Q: The target is a bacterial GIY-YIG domain-containing protein: MDTWNVYMVRCSDSSLYTGIAMDVARRVGEHNTNDVLAARYTRARRPVTLVYQEKYDTRSEASIREYEIKQMGRKEKLMLLDAHLALK

The starting nanobody, numbered sequentially along its chain, is: QVQLVESGGGLVQTGGSLRLSCAASGRTFLVPSMGWFRQAPGKEREFVSSIRRIGRRTFYANSVKGRFTISRDNAKNTVYLQMNSLKAEDTAVYYCAAALYWGNSYDPPEAYNYWGQGTQVTVSS

Here is the predicted structure of the unmutated complex.
Amino acid sequence: MDTWNVYMVRCSDSSLYTGIAMDVARRVGEHNTNDVLAARYTRARRPVTLVYQEKYDTRSEASIREYEIKQMGRKEKLMLLDAHLALK
Amino acid sequence: QVQLVESGGGLVQTGGSLRLSCAASGRTFLVPSMGWFRQAPGKEREFVSSIRRIGRRTFYANSVKGRFTISRDNAKNTVYLQMNSLKAEDTAVYYCAAALYWGNSYDPPEAYNYWGQGTQVTVSS
Repeated sequence: MDTWNVYMVRCSDSSLYTGIAMDVARRVGEHNTNDVLAARYTRARRPVTLVYQEKYDTRSEASIREYEIKQMGRKEKLMLLDAHLALK
Repeated sequence: QVQLVESGGGLVQTGGSLRLSCAASGRTFLVPSMGWFRQAPGKEREFVSSIRRIGRRTFYANSVKGRFTISRDNAKNTVYLQMNSLKAEDTAVYYCAAALYWGNSYDPPEAYNYWGQGTQVTVSS
């Protein structure tokens, strides 16, 4: 059973980057250390820190949520982060 | 942001059924989870059921498993609670709620950011 995650990282310039991955810890490590596998956006703005994660049962479900989060403005993304932190 | 309007409450006899509806409007994509809580007089608000907006995961309090079914109509942004085999102890105000963050199997009321006004369900003998 595969688990897919939607995640956000905070970049060095305080911007937020959204992606999906099966292994979020490994993917965040790639953003910070792997010049081939990192996204251009995050590579240019290292270090990046994981600030949000949601789990889904399929890649398709995670992709739908990723798209929705990418359509949000910064204020809405920060609301998600605050709600996520309040529950940890 | 997100508005929730419940309907379908009422008076019903023990063993009867009711179907609650919760219509969501506004920026509904903000909330990955919606659910139902209930509060009887003199008691704390308690979790009843929840459903993910994306995917098909559902969760139920032990006291309602097998009797209540939560479902969702994505085209209408509406969540339903089908309540069967109702008992006197199901008497409560039922609240629809929505959360900005989805946790594990169940979440406390403090995790929910948007609430409806509530609909009364009364089960009499």

A: Every structure and outcome here is a computed prediction, untested by experiment.

Q: Relative to the starting nanobody, would F29N, P32W and Y114I be expected to raise or lower binding?

A: Lower it, most likely. N29 keeps the backbone hydrogen bond to target R65 but loses F29's packing on target E68. W32 gives up proline's contact with R65, and I114 loses a faint one with target M79. The pose shifts too, so no single mutation can be blamed.

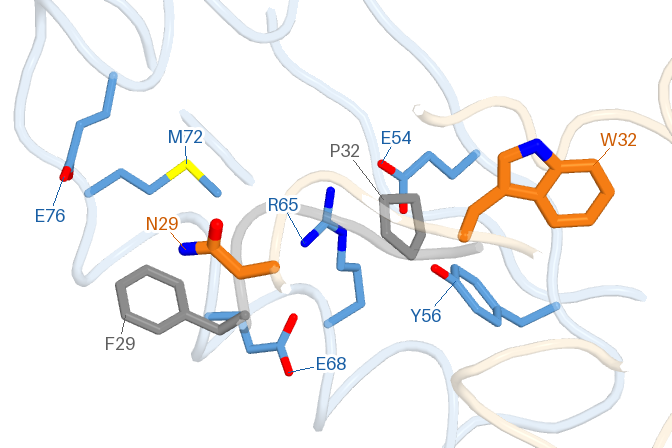
F29N and P32W near target R65, E68 and M72, with old side chains gray, new ones orange and target residues blue. Dashes in these pictures mark polar contacts in a single prediction; some don't hold up in repeat predictions, and the text doesn't count them.

Q: Can you tell me how predicted binding shifts, if at all, with R53W, I54T, Y101S and Y114F?

A: It shifts far downward in the prediction, with no reliable pose. In the parent sequence, R53 pairs with target E68, I54 lies against target Y56, E61, I64 and R65, and Y101 against target Y52, A83, H84 and L87. Removing that charge and shrinking both packing residues plausibly undermines the interface.

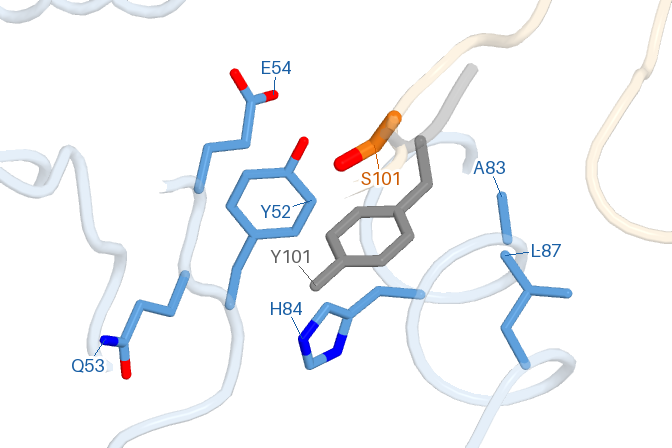
Y101S laid onto the parent pose, beside target Y52, A83, H84 and L87.

Q: So if I introduce F29R, G55F, R57K and Y114K, does modelled binding go down?

A: Yes, predicted binding drops steeply, and the mutant cannot be placed with confidence. Arginine at 29 may be repelled by target R65, and phenylalanine may not fit where G55 grazes target E61.

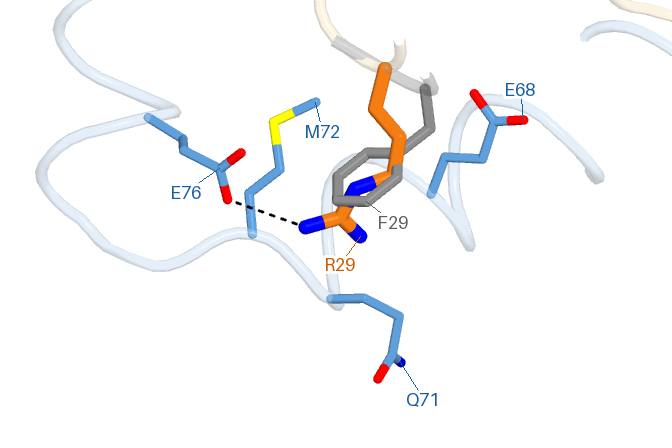
F29R with target E68, Q71, M72 and E76.

Q: Which direction does computed binding move with L30Y, G55T and L100T?

A: Sharply downward, as modelled, leaving no dependable pose. The parent's L30 rests on target M72 and E76, and its L100 on target M79, L80 and A83. Small, polar threonine probably suits that latter, hydrophobic patch poorly, though its effect isn't isolated.

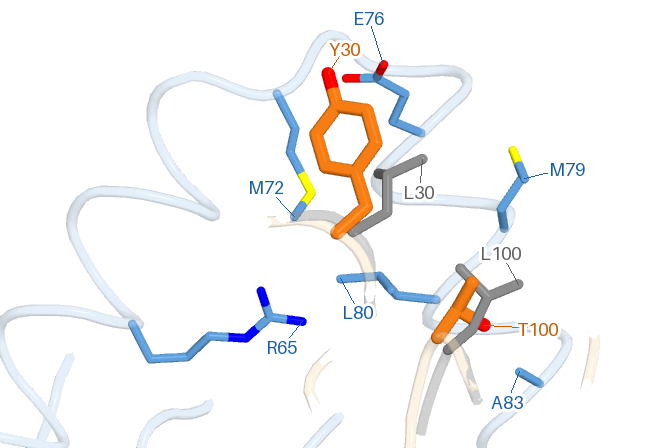
L30Y and L100T laid onto the parent pose, near target M72, E76, M79 and L80.

Q: Quick sanity check on L100F with A111M: gain, loss, or wash?

A: A predicted loss. F100 retains leucine's contacts with target M79 and L80, but both it and the binder's Y101 lose target A83. M111 meets target L87 just as alanine does. The added bulk may keep this loop from settling against the helix.

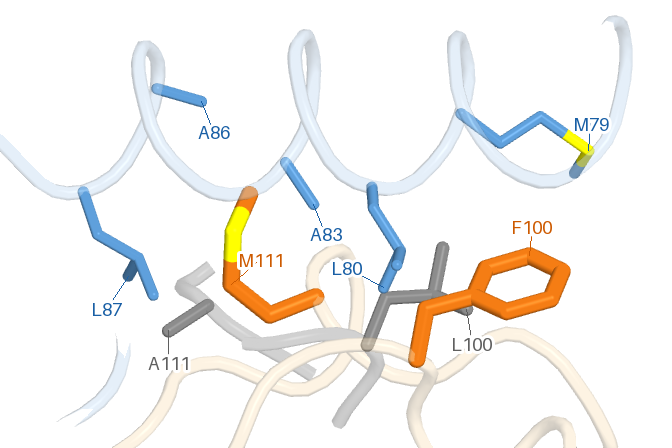
L100F and A111M with target M79, L80, A83 and L87.

Q: Against the parent sequence, are L30Y, R52E and Y101R predicted to raise or lower binding?

A: Lower it, most likely. E52 loses arginine's hydrogen bonds to target Y56 and the K55 backbone. R101 still reaches target A83 and L87, but lacks tyrosine's packing on Y52 and H84 and its bond to the Q53 backbone, suggesting a flexible chain replaces the ring poorly. Y30 trades target E76 for E68.

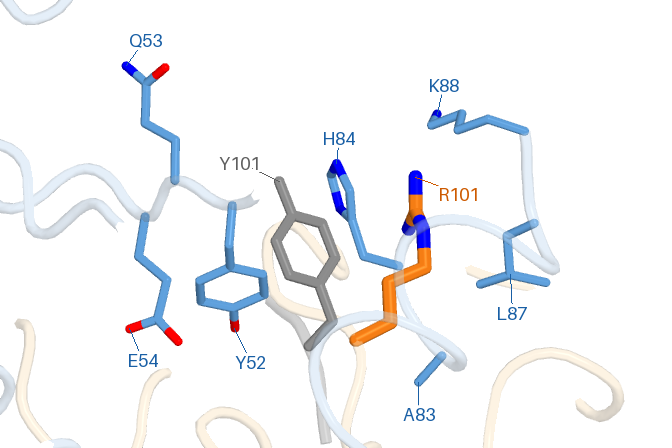
Y101R among target Y52, Q53, A83, H84 and L87.

Q: How does modelled binding shift, if at all, with the L30N, I54V, A111S mutant?

A: It is predicted to shift far downward, and no trustworthy pose emerges. All three positions pack against the target in the parent sequence, A111 on target L87. Each becomes smaller or more polar, which probably costs hydrophobic contact.

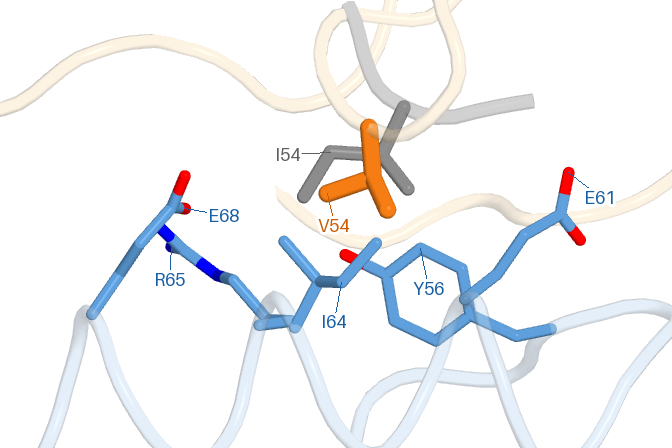
I54V with target Y56, E61, I64 and R65.

Q: If I introduce P32Y, G55S and N104L, is binding expected to go down?

A: Yes, computed binding drops heavily, with the pose left uncertain. Tyrosine may be too large where P32 meets target R65, in keeping with the earlier tryptophan mutant. The parent's G55 and N104 make little or no contact, so their roles are unclear.

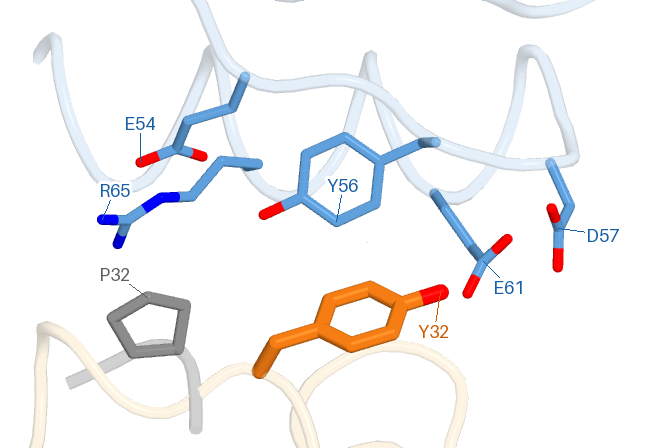
P32Y near target Y56, E61 and R65.

Q: Which way does modelled binding move with F29D, R53H, G55Y and Y101L?

A: Far downward, by prediction, again without a credible pose. Aspartate at 29 would face acidic target E68 just as R53's salt bridge to it disappears. Leucine at 101 also lacks a hydroxyl to offer the target's Q53 backbone. Either could contribute.

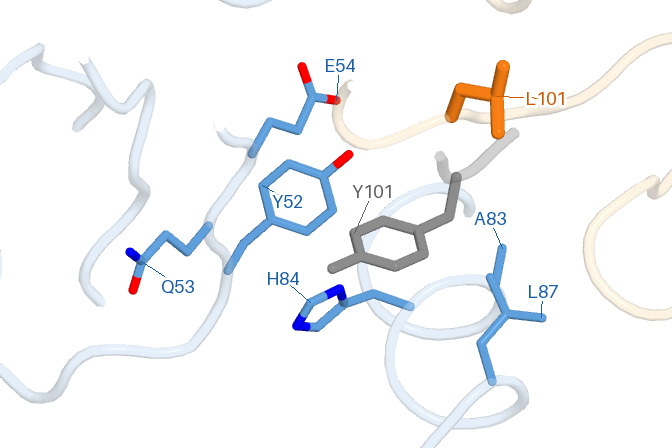
Y101L beside target Y52, Q53, H84 and L87.

Q: Quick check on F29Q, I54T and Y101W: gain, loss, or wash?

A: A large predicted loss, with no reliable placement. Tryptophan keeps position 101 aromatic but may not fit tyrosine's niche between target strand and helix. The polar replacements at packing positions 29 and 54 could equally be responsible.

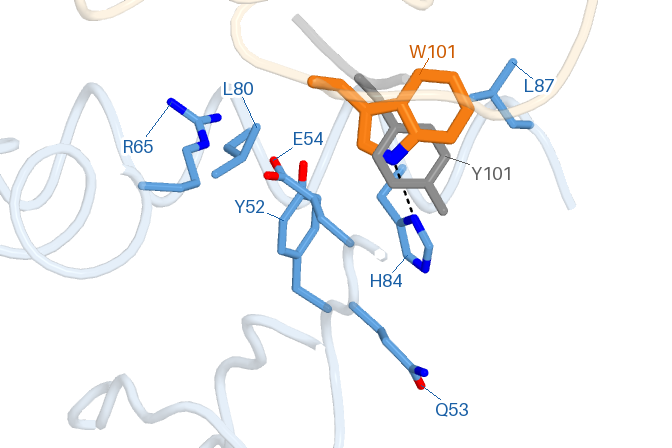
Y101W with target Y52, Q53, L80, H84 and L87.

Q: Would R27K, L30Y, P32N and R57V be expected to raise or lower binding?

A: Lower it greatly, most likely. K27 preserves the salt bridge to target E76, while Y30 and N32 add hydrogen bonds to the target's Q71 backbone and Y56, respectively. But V57 loses the salt bridge to target D57, F29 its backbone bond to target R65, and L100 its contact with target L80. The new bonds apparently don't compensate.

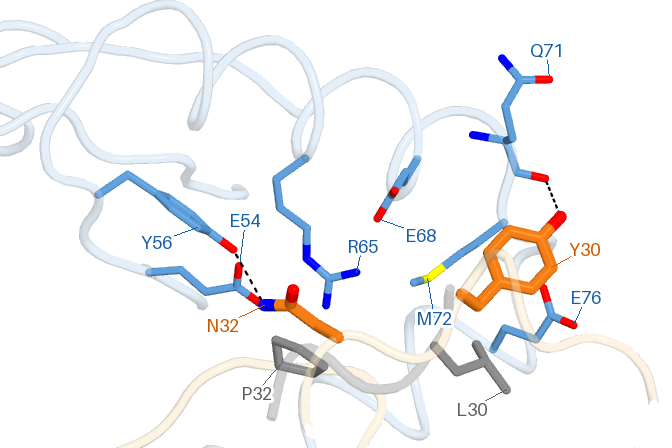
L30Y and P32N with target Y56, R65, Q71 and M72.

Q: Can you tell me how computed binding shifts with F29P, L100I and S105N?

A: It shifts upward in the prediction, and this mutant becomes the parent sequence. P29 keeps the backbone bond to target R65 without phenylalanine's packing, so that ring seems dispensable. I100 covers target M79, L80 and A83 as leucine does, and the binder's L30 moves from target M72 to M79. Position 105 makes no lasting contact either way. Proline may stiffen its loop helpfully, but the credit can't be divided.

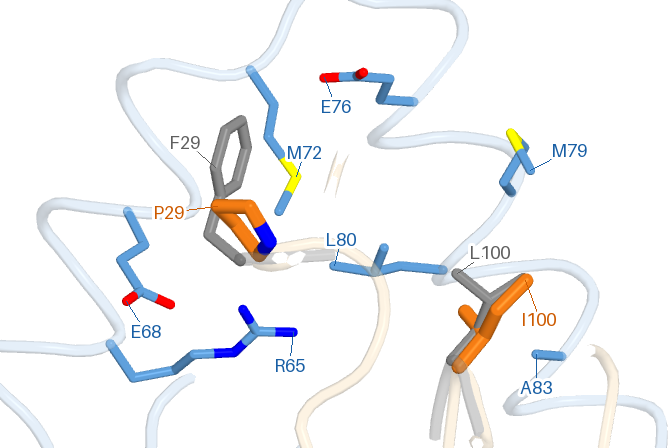
L100I and F29P with target R65, M79, L80 and A83.

Q: So if I add N104D and E110K, is binding expected to go down?

A: No, predicted binding goes up, and both mutations carry forward. Position 104 still has no stable contact, K110 only grazes target L87, and the binder's W102 now leans on target Y56. The contacts explain little; the charges may act indirectly on loop shape.

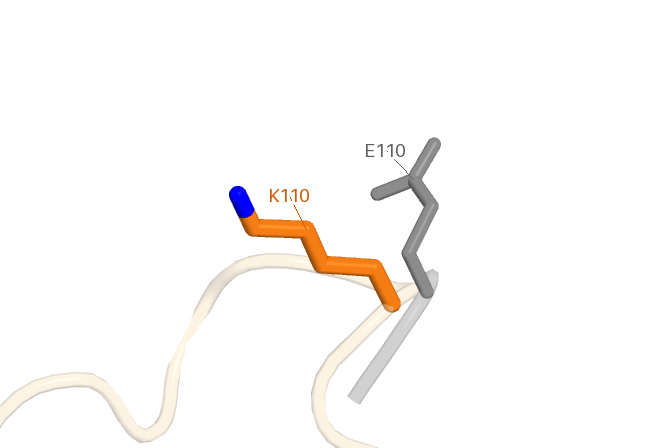
E110K, with no target residue near enough to draw.

Q: Which direction does predicted binding move with P32A, R52K, G103S and D107G?

A: Upward, as modelled, so all four join the parent sequence. R52 has by now lost its hold on the target, and K52 restores the hydrogen bond to the target's K55 backbone. That may outweigh the packing lost between position 32 and target R65, I54 and target I64, and W102 and target Y56. Positions 103 and 107 form no persistent contacts, though they could contribute indirectly.

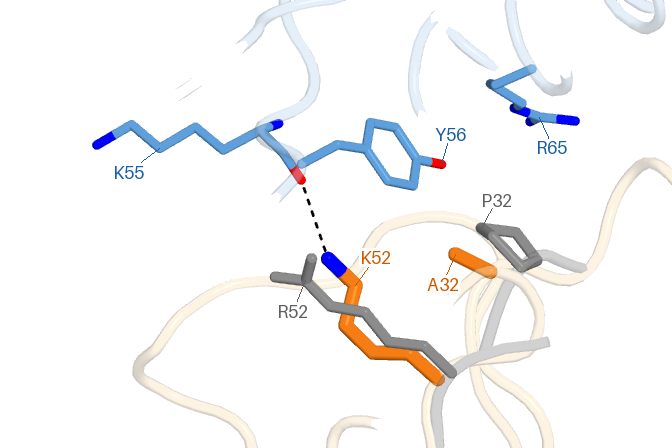
R52K and P32A with target K55, Y56 and R65.

Q: Sanity check on P29F, G55S and I100L: gain, loss, or wash?

A: A predicted loss. The reversions recover packing, F29 on target E68 and M72 and L100 on target M79, while S55 skims target E61 as glycine does. However, K52 loses its bond to target K55, and Y101 its contact with target L87. Restored packing in one place seemingly needn't improve the whole fit.

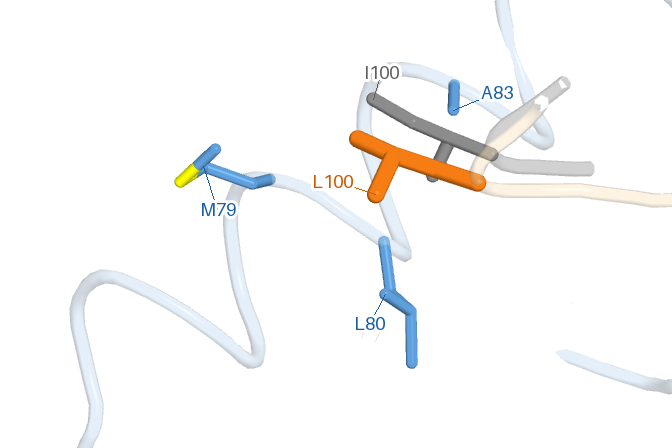
I100L against target M79, L80 and A83.

Q: Relative to the parent sequence, would G55K, Y101Q and A111S be expected to raise or lower binding?

A: Lower it substantially, most likely. Q101 keeps tyrosine's helix contacts but loses target Y52 and the Q53 backbone bond, and S111 scarcely reaches target L87. The binder's new K55 meets target Y56, yet its K52 loses the bond to the target backbone. Weaker anchoring to this strand is a plausible cause.

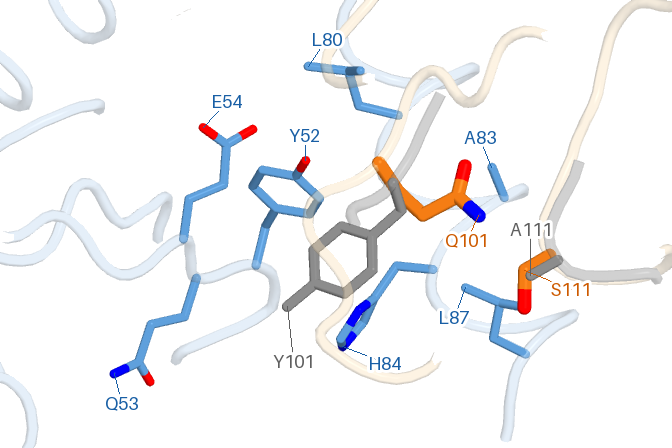
Y101Q and A111S with target Y52, Q53, H84 and L87.

Q: How does modelled binding shift, if at all, with L30D, R57Y, Y101P and Y114R?

A: It is expected to shift far downward, and the pose changes. D30 loses leucine's packing on target E76 and M79, Y57 loses the salt bridge to target D57, and R114 finds no stable partner. P101 abandons all of tyrosine's contacts and merely brushes target S60. Probably too many anchors vanish together.

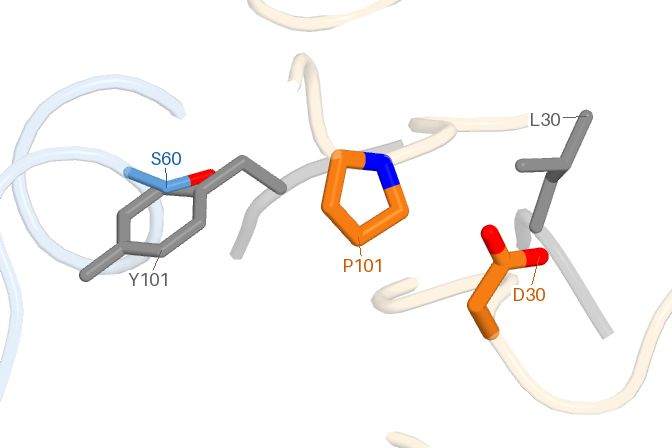
Y101P and L30D with target S60, the old binder laid onto the new pose.

Q: Which design is best overall?

A: The one carrying F29P, P32A, R52K, L100I, G103S, N104D, S105N, D107G and E110K. It has a confidently modelled interface and is predicted to bind far better than the start: QVQLVESGGGLVQTGGSLRLSCAASGRTPLVASMGWFRQAPGKEREFVSSIKRIGRRTFYANSVKGRFTISRDNAKNTVYLQMNSLKAEDTAVYYCAAAIYWSDNYGPPKAYNYWGQGTQVTVSS

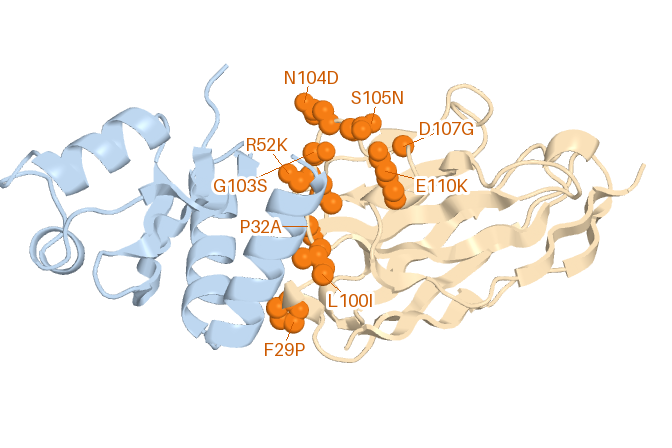
The whole final complex, target pale blue and binder pale orange, with side chains that differ from the start as orange spheres.

Q: What does this target want from a binder?

A: The predictions favor tyrosine at 101, bridging the target's Y52 and Q53 strand and its A83, H84 and L87 helix face. They favor aliphatic side chains for packing: L30 on target E76 and M79, I54 on target Y56, E61 and R65, I100 on target L80 and A83, and small A111 on target L87. Binder arginines 27, 53 and 57 pair with target E76, E68 and D57, respectively. K52 bonds to the target's K55 backbone, and P29's backbone to target R65.

They disfavor replacing the binder's Y101 or G55, putting polar residues at 30, 54 or 100, adding bulky rings at 32 or 100, and removing salt bridges. Since every mutant combines mutations, these preferences for individual positions remain inferences.